# Side chains at the interface of a minibinder and a DUF2946 protein

A loop tryptophan offered its broad indole ring at the binding site of the target, a DUF2946 domain-containing protein from Betaproteobacteria.

Target sequence: MDAAVVAGMAKWPNVPAVYGWLRLDARGQWWLREERLEHAVMAEFFNRNYSRDAHGRYYVQNGPQKVYVALDKAPFVARLEGEGWRTVPYTEDDRSRTIYLTPGGELYLEIGGELALVDDRDLPAICSAFPADWDGSSTRLPASLKVAGQVLPLVVIEPAALLARYGVDCHPAAR

Starting minibinder, 65 residues: MKKFKSVDEFVDYAVEEGEKNPELYKAFLEEVIAFAEKLKKEGKFTEEDKTALAQFKAYVEMESQ

Backbone model:
């Protein structure tokens, strides 16, 4: 969180929260009023000033204003980078714990205590970590996978159950 | 006032300065619009500039909520 943002929060503590303006998609791209945000400086600000409330609603802190974010799949999107992961938006730490596989073939990751969707562009590389004789069935999966230099438990789970496990609200609204 | 080569560059600056002082966003938007009109008259207004201007307008409107 930028120092200027923290200072704004102290100066104007009662600014109303904003909903319906920001969305994060399955590739970690920002959408502003239904247009893909192409302006890198704005996107970087959102990536740096991203947080969640006690109810699992994610928001960008914009000065004194919280701007809540609609989520297509997950509050974070992870990319493989060498022997580790990089997330967008940014996590506080990069420790990975568990890999989740959904029946639809999506992979998720617990990283820094947060839920991240693995970007679909990295799925081919991760699929090579599955047994060569794997038939695509969830009943013949290994108990763990070696990915990004770590051996992590592999858990099969439905997307809705996974979001509930991490307390994620993908469609925040005024309370 | 700083000189800019494009609307895209001016919007970069305006966002960076507005992060520090949100009260400036409306004034910056007025200046960016005026600069965009100048570039249109000179035949220098690009598609990238058009996108940057549209996104900055939406950004400033979000800030005013």

All structures, and all judgments of whether binding rose, fell or held, were computed rather than measured.

That tryptophan, W21, formed a hydrophobic surface with target L22, L32, M42, F46 and V67. Binder helix 3 lay across it and reached the target loop from R36 to H39, while binder helix 1 ran along the target helix bearing V41, F45 and R48. Each mutant was made from, and compared with, the best binder so far, called the incumbent.

## The hydrophobic surface and the neighboring loop

It seemed from the prediction that E19F/M62K left affinity for the target far lower. No reliable bound structure emerged. Binder E19 had formed a salt bridge with target R48, and binder M62 had nestled among target W21, L22, F46 and V67. Removing a charge pair and placing a charge among nonpolar groups were both plausible costs, which this mutant could not separate.

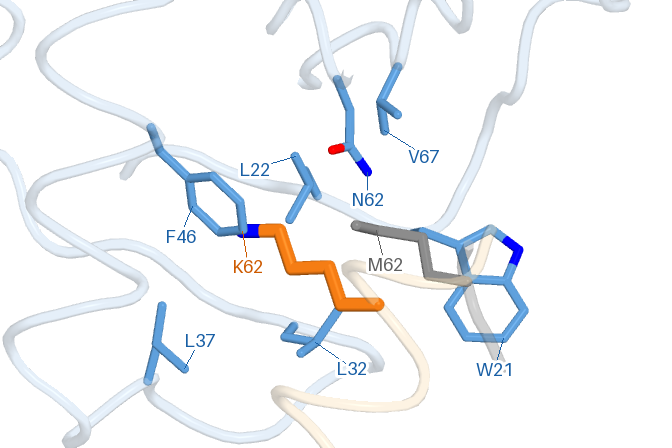
M62K overlaid on the earlier design's pose, with the old side chain gray, the new one orange and target residues, including W21, L22, F46 and V67, blue. Here and below, any dashes link polar atoms that lie close in one sampled model; the text follows the consensus of the predictions, so the two can differ.

The computed call for Y25F/Y59F was that binding went sharply up, and this mutant became the incumbent. Binder F59 kept the tyrosine's contacts with target M42 and F46 and added F45, while position 25, previously without a steady partner, grazed target N62. Binder E19 gained a hydrogen bond to target N49, although binder F56 and E63 let go of target M42 and N62, respectively. Shedding a hydroxyl probably suited the nonpolar patch, but neither substitution was tested alone.

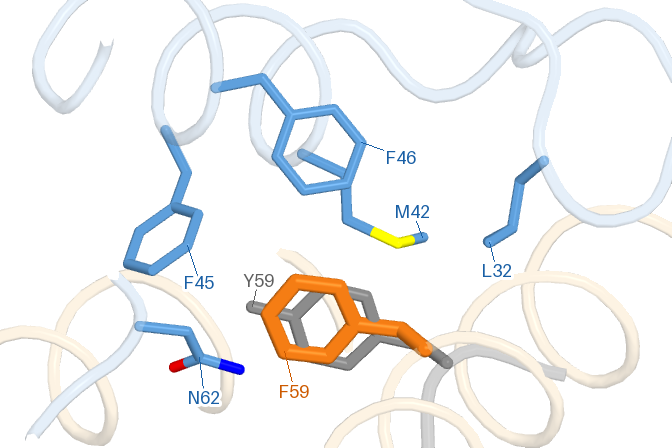
Y59F beside target M42, F45 and F46.

For Q55M, the model expected binding to fall steeply. Binder Q55 had hydrogen-bonded to the backbone of target R36, E38 and H39 while resting against L37 and M42. Methionine has similar reach but lacks the amide that both donates and accepts hydrogen bonds, which may explain why the mutant could not be placed with confidence.

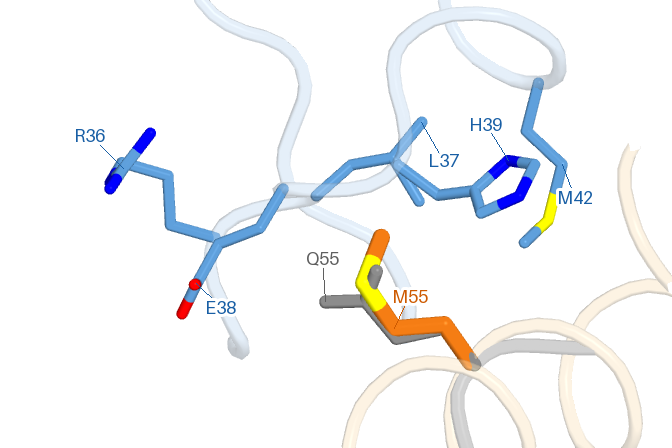
Q55M overlaid on the earlier design's pose, with target R36, L37, E38 and H39.

## Helix 1 and its partners on helix 3

The K20I mutant was predicted to bind far less avidly than the incumbent. Binder K20 had only brushed target A4, yet the mutant yielded no dependable complex. So slight a contact did not explain the loss.

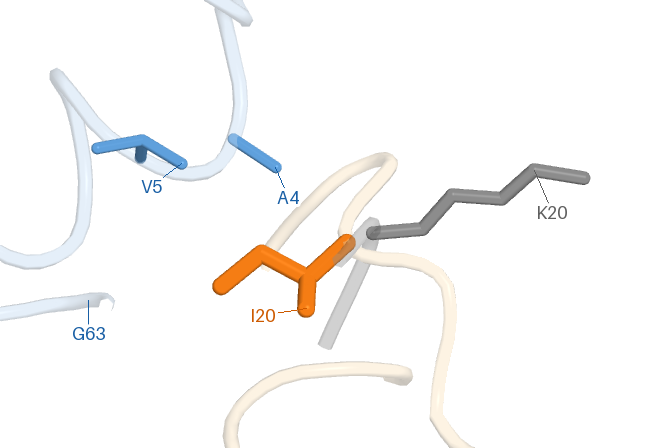
K20I near target A4, V5 and G63.

D8E appeared to leave predicted affinity about where it was, and it was not kept. Both acids merely skimmed target H39, so the extra methylene preserved the charge and found nothing new to hold.

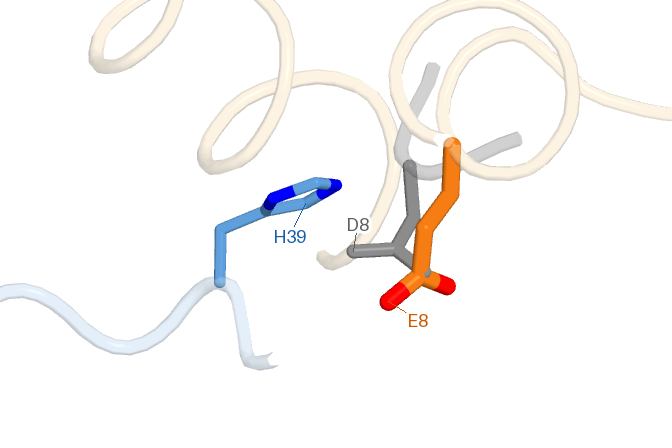
D8E beside target H39.

For D12F/V15I, the modelled verdict was that binding went far down. Binder F12 still leaned on target V41 but lost the aspartate's hydrogen bond to target H39, which bonded to binder D8 instead. Binder I15 added target F45 to the valine's partners, V41 and M42. Extra bulk may have crowded this stretch, though the cost could not be assigned to either substitution.

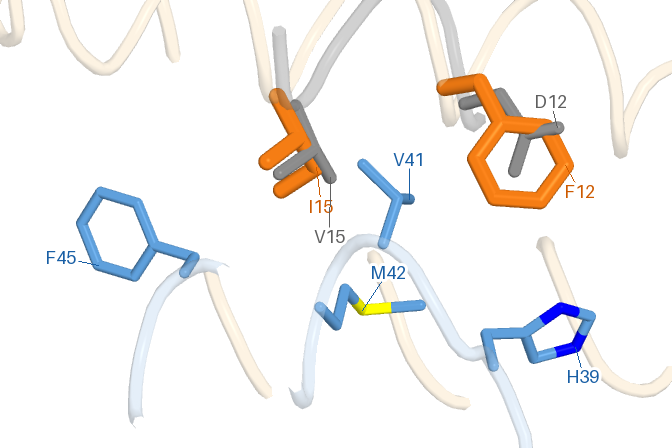
D12F/V15I with target H39, V41, M42 and F45.

With Q55I, binding was expected to drop heavily. No trustworthy arrangement of the two chains was found. Branched, nonpolar isoleucine could no more replace glutamine's hydrogen bonds to the target loop than methionine could, strengthening the inference that those backbone groups needed a polar partner.

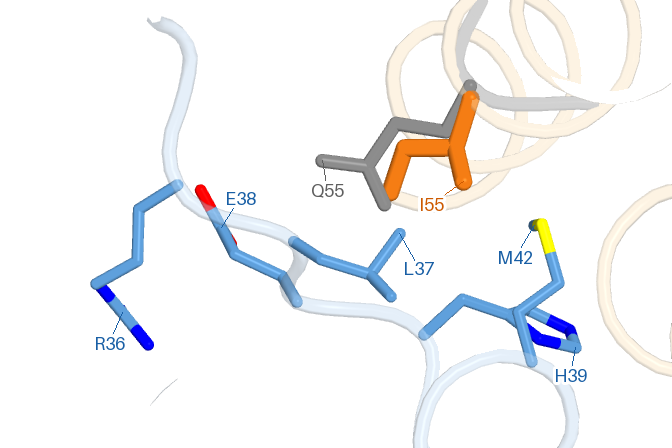
Q55I overlaid on the earlier design's pose, beside target R36 through H39 and M42.

The E19K/M62F mutant was modelled as binding much less avidly than the incumbent. Its position on the target was uncertain. Binder E19 had lain near the like charge of target D2 but paired with target R48, so lysine would probably have traded a salt bridge for repulsion. A rigid ring also replaced the flexible methionine beside target W21, and either change might have done the damage.

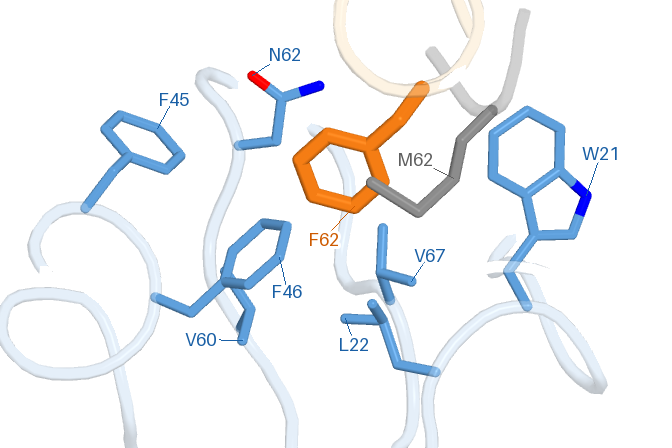
M62F among target W21, L22, F46 and V67.

It seemed that V15P/E19D left computed affinity far lower. The model settled on no convincing complex. Proline lacks the backbone NH that a helix needs and may have distorted helix 1 where binder V15 had met target V41 and M42. Aspartate kept the charge at position 19 but, being shorter, may have fallen short of target R48 and N49.

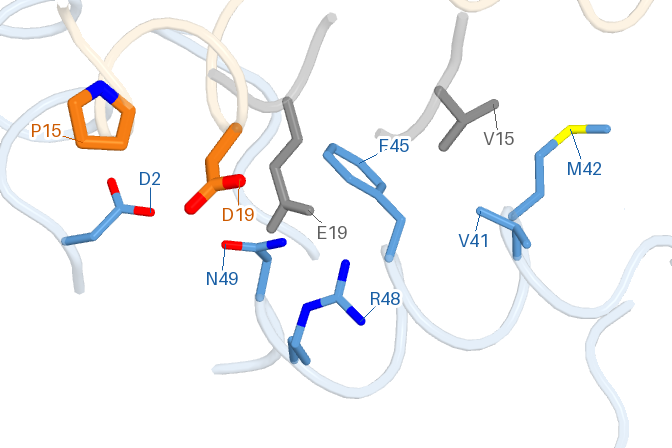
V15P/E19D overlaid on the earlier design's pose, with target V41, M42, R48 and N49.

The call for D12Q was that predicted binding went steeply down. Binder Q12 stayed against target V41 but gave up the hydrogen bond to target H39. New contacts elsewhere, including binder D8 with target H39 and binder V15 with target F45, did not compensate. Polar glutamine and nonpolar phenylalanine are both larger than aspartate, so size was a possible common cause.

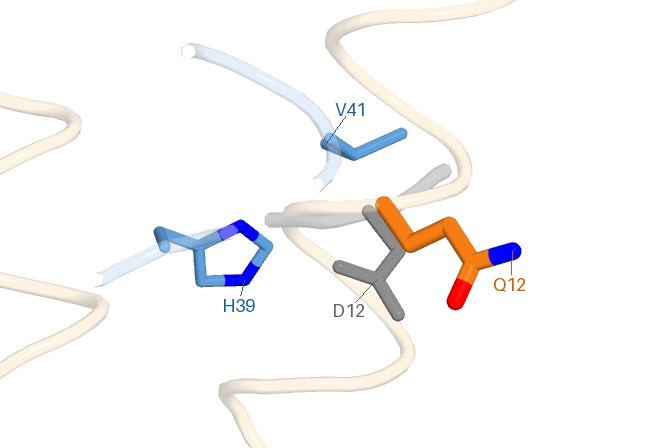
D12Q beside target H39 and V41.

## The end of helix 3, around target W21

For M62F alone, the model expected binding to fall a long way. Binder F62 touched target V18, W21 and V67 but no longer reached L22 or F46. Binder E61 also came off target W21, and binder E63 lost its backbone hydrogen bond with target Q65. The stiff ring apparently could not follow methionine's path and unsettled its neighbors.

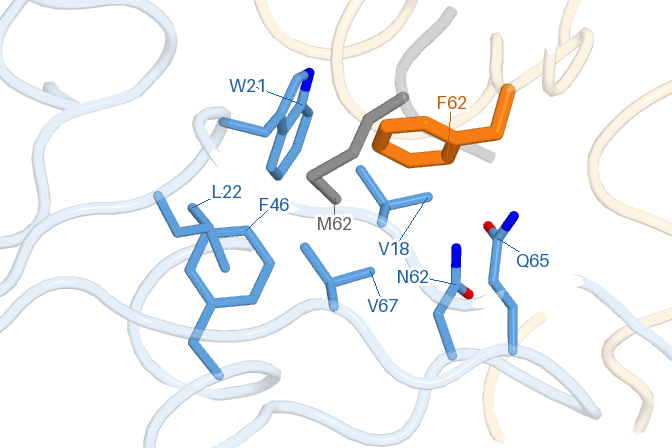
M62F with target V18, W21, L22, F46 and V67.

The M62I/E63N mutant was predicted to bind much as the incumbent did, and it was not carried forward. Binder I62 retained target W21 and V67 while exchanging L22 and F46 for V18 and L32. Binder N63 hydrogen-bonded to target N62 in place of the backbone bond with target Q65. Another aliphatic side chain thus seemed tolerable at position 62, unless the asparagine masked a cost.

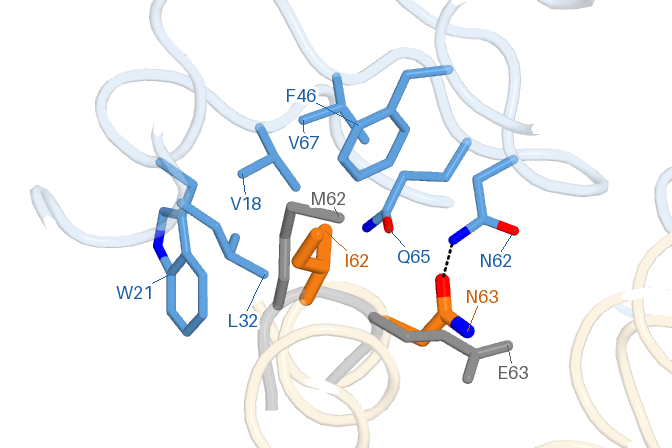
M62I/E63N among target V18, W21, L32, N62 and V67.

E63K appeared to leave modelled affinity much lower. Binder K63 lay against target N62 and hydrogen-bonded to it, while the backbone bond with target Q65 disappeared. Asparagine had made a similar exchange without an overall loss, so the contacts explained little, and the positive charge may have been the problem.

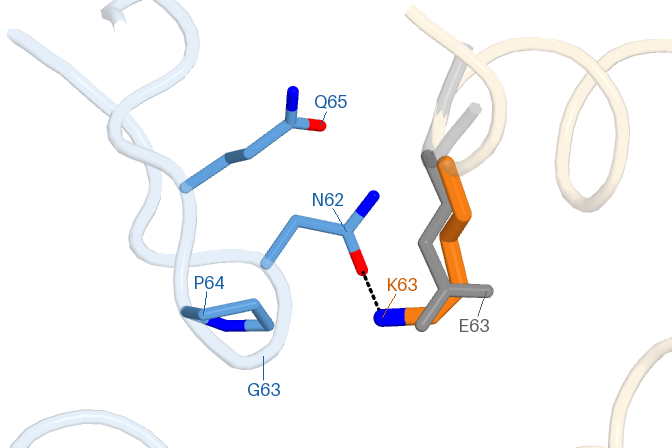
E63K beside target N62, G63, P64 and Q65.

## Across the face of helices 1 and 3

The computed call for D12G was that binding went up, and the glycine joined Y25F/Y59F in the incumbent. Binder G12 only grazed target H39 and V41, giving up aspartate's hydrogen bond. However, binder D8 gained a backbone hydrogen bond with target H39, and binder V15 and E16 met target F45 and V41, respectively. Glycine usually costs helix stability, but here removing a side chain may have let helix 1 sit closer, consistent with the poor showing of larger residues.

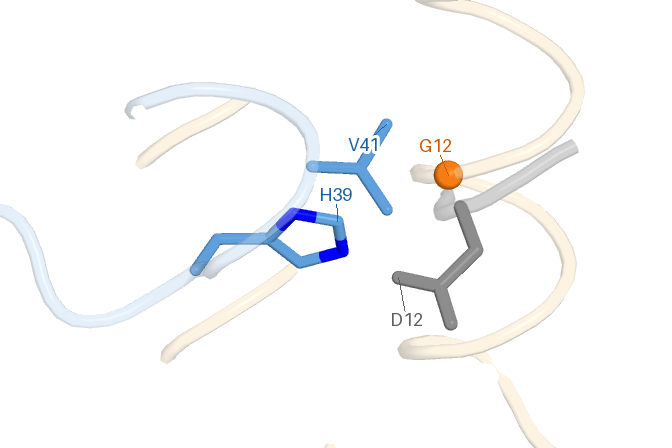
D12G beside target H39 and V41.

For M62T, the model expected binding to fall sharply. Binder T62 touched target V18 and W21 and hydrogen-bonded to target Q65, but abandoned L22, F46 and V67. Although binder F59 gained contacts, binder A58 left target L32 and binder Q55 lost its bond to target H39. Threonine was probably too short and polar to fill the hydrophobic site.

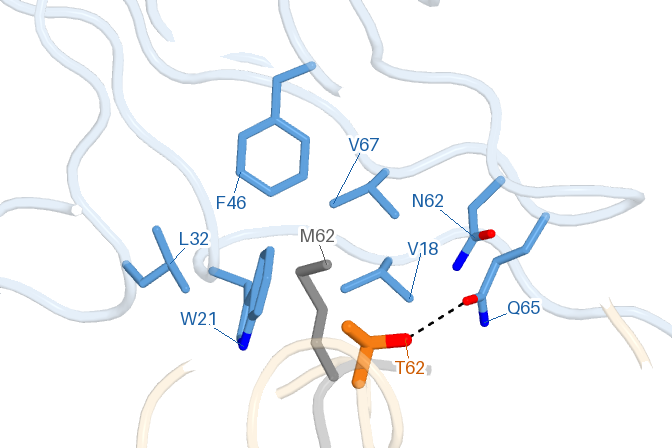
M62T with target V18, W21, F46, Q65 and V67.

The E19Y mutant was expected to bind far less avidly than the incumbent. Binder Y19 kept target F45, spread onto target D2, A4 and V5, and hydrogen-bonded to D2. It forfeited the salt bridge with target R48 and the hydrogen bond to N49, while binder F59 slipped off target F45. The added packing seemed a poor substitute for a well-placed carboxylate.

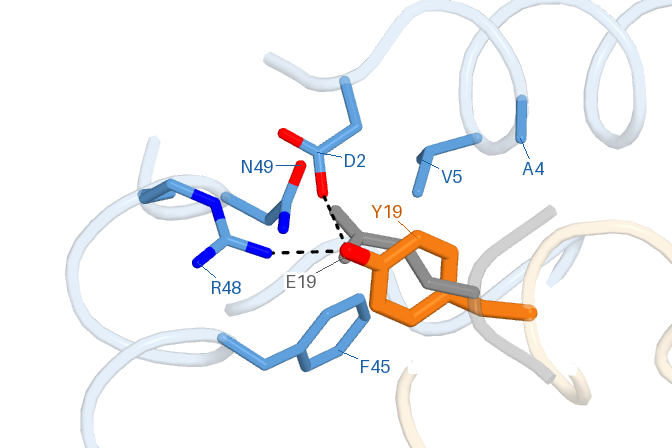
E19Y among target D2, A4, V5, F45, R48 and N49.

## Helix 2 and the edges of the interface

It seemed that E23Y/E63V left predicted affinity higher, and both substitutions entered the incumbent. Binder Y23 gave up glutamate's salt bridge with target K11, stayed against W12 and added G8, whose lack of a side chain could leave room for a ring. Binder V63 preserved the backbone hydrogen bond with target Q65, and binder P22 and M62 gained contacts with target N62 and L32, respectively. Neither substitution could be credited separately.

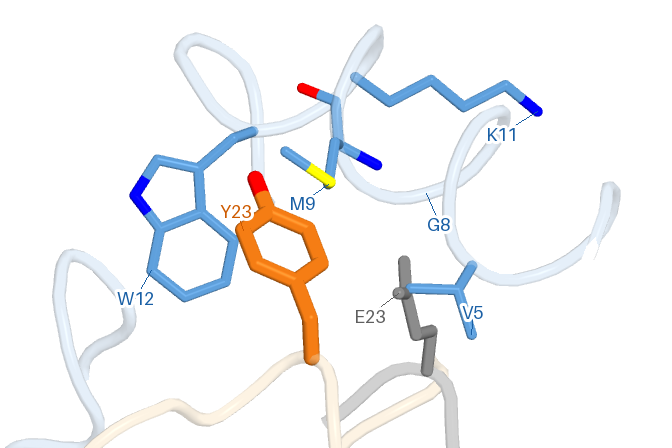
E23Y near target G8, K11 and W12.

The call for E30A was that modelled binding stayed essentially flat, so the incumbent stood. Neither glutamate nor alanine made a lasting contact with the target, consistent with a position outside the interface.

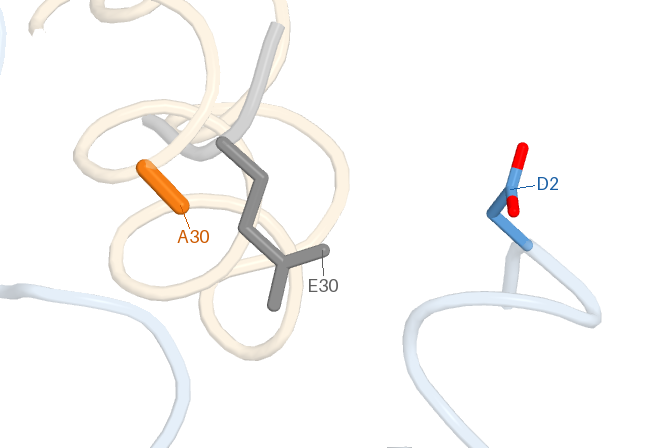
E30A with target D2.

## What the target wanted from a binder

The best design carried D12G/E23Y/Y25F/Y59F/E63V. It was predicted to bind far better than the start, and its interface was modelled with confidence.

Final sequence: MKKFKSVDEFVGYAVEEGEKNPYLFKAFLEEVIAFAEKLKKEGKFTEEDKTALAQFKAFVEMVSQ

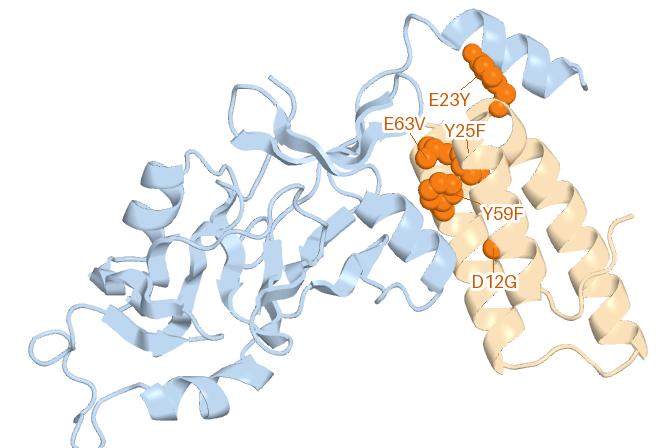
The final complex, with the target pale blue, the binder pale orange and side chains that differ from the start as orange spheres.

On binder helix 3, the predictions favored glutamine at 55 to hydrogen-bond with the target loop's backbone, and flexible methionine at 62 against target W21, L22, F46 and V67. Isoleucine was tolerated there alongside E63N. Phenylalanine at 59, introduced with F25, appeared to suit target M42, F45 and F46.

On binder helix 1, they favored glutamate at 19 for target R48 and N49, and glycine at 12, with valine retained at 15 against target V41, M42 and F45. At the edges, binder Y23, against target G8 and W12, was favored together with binder V63.

The predictions argued against nonpolar replacements at binder position 55, aromatic or polar residues at 62, larger side chains at 12, lysine at 63 and giving up glutamate at 19. They also disfavored isoleucine at 20, for reasons the contacts did not reveal.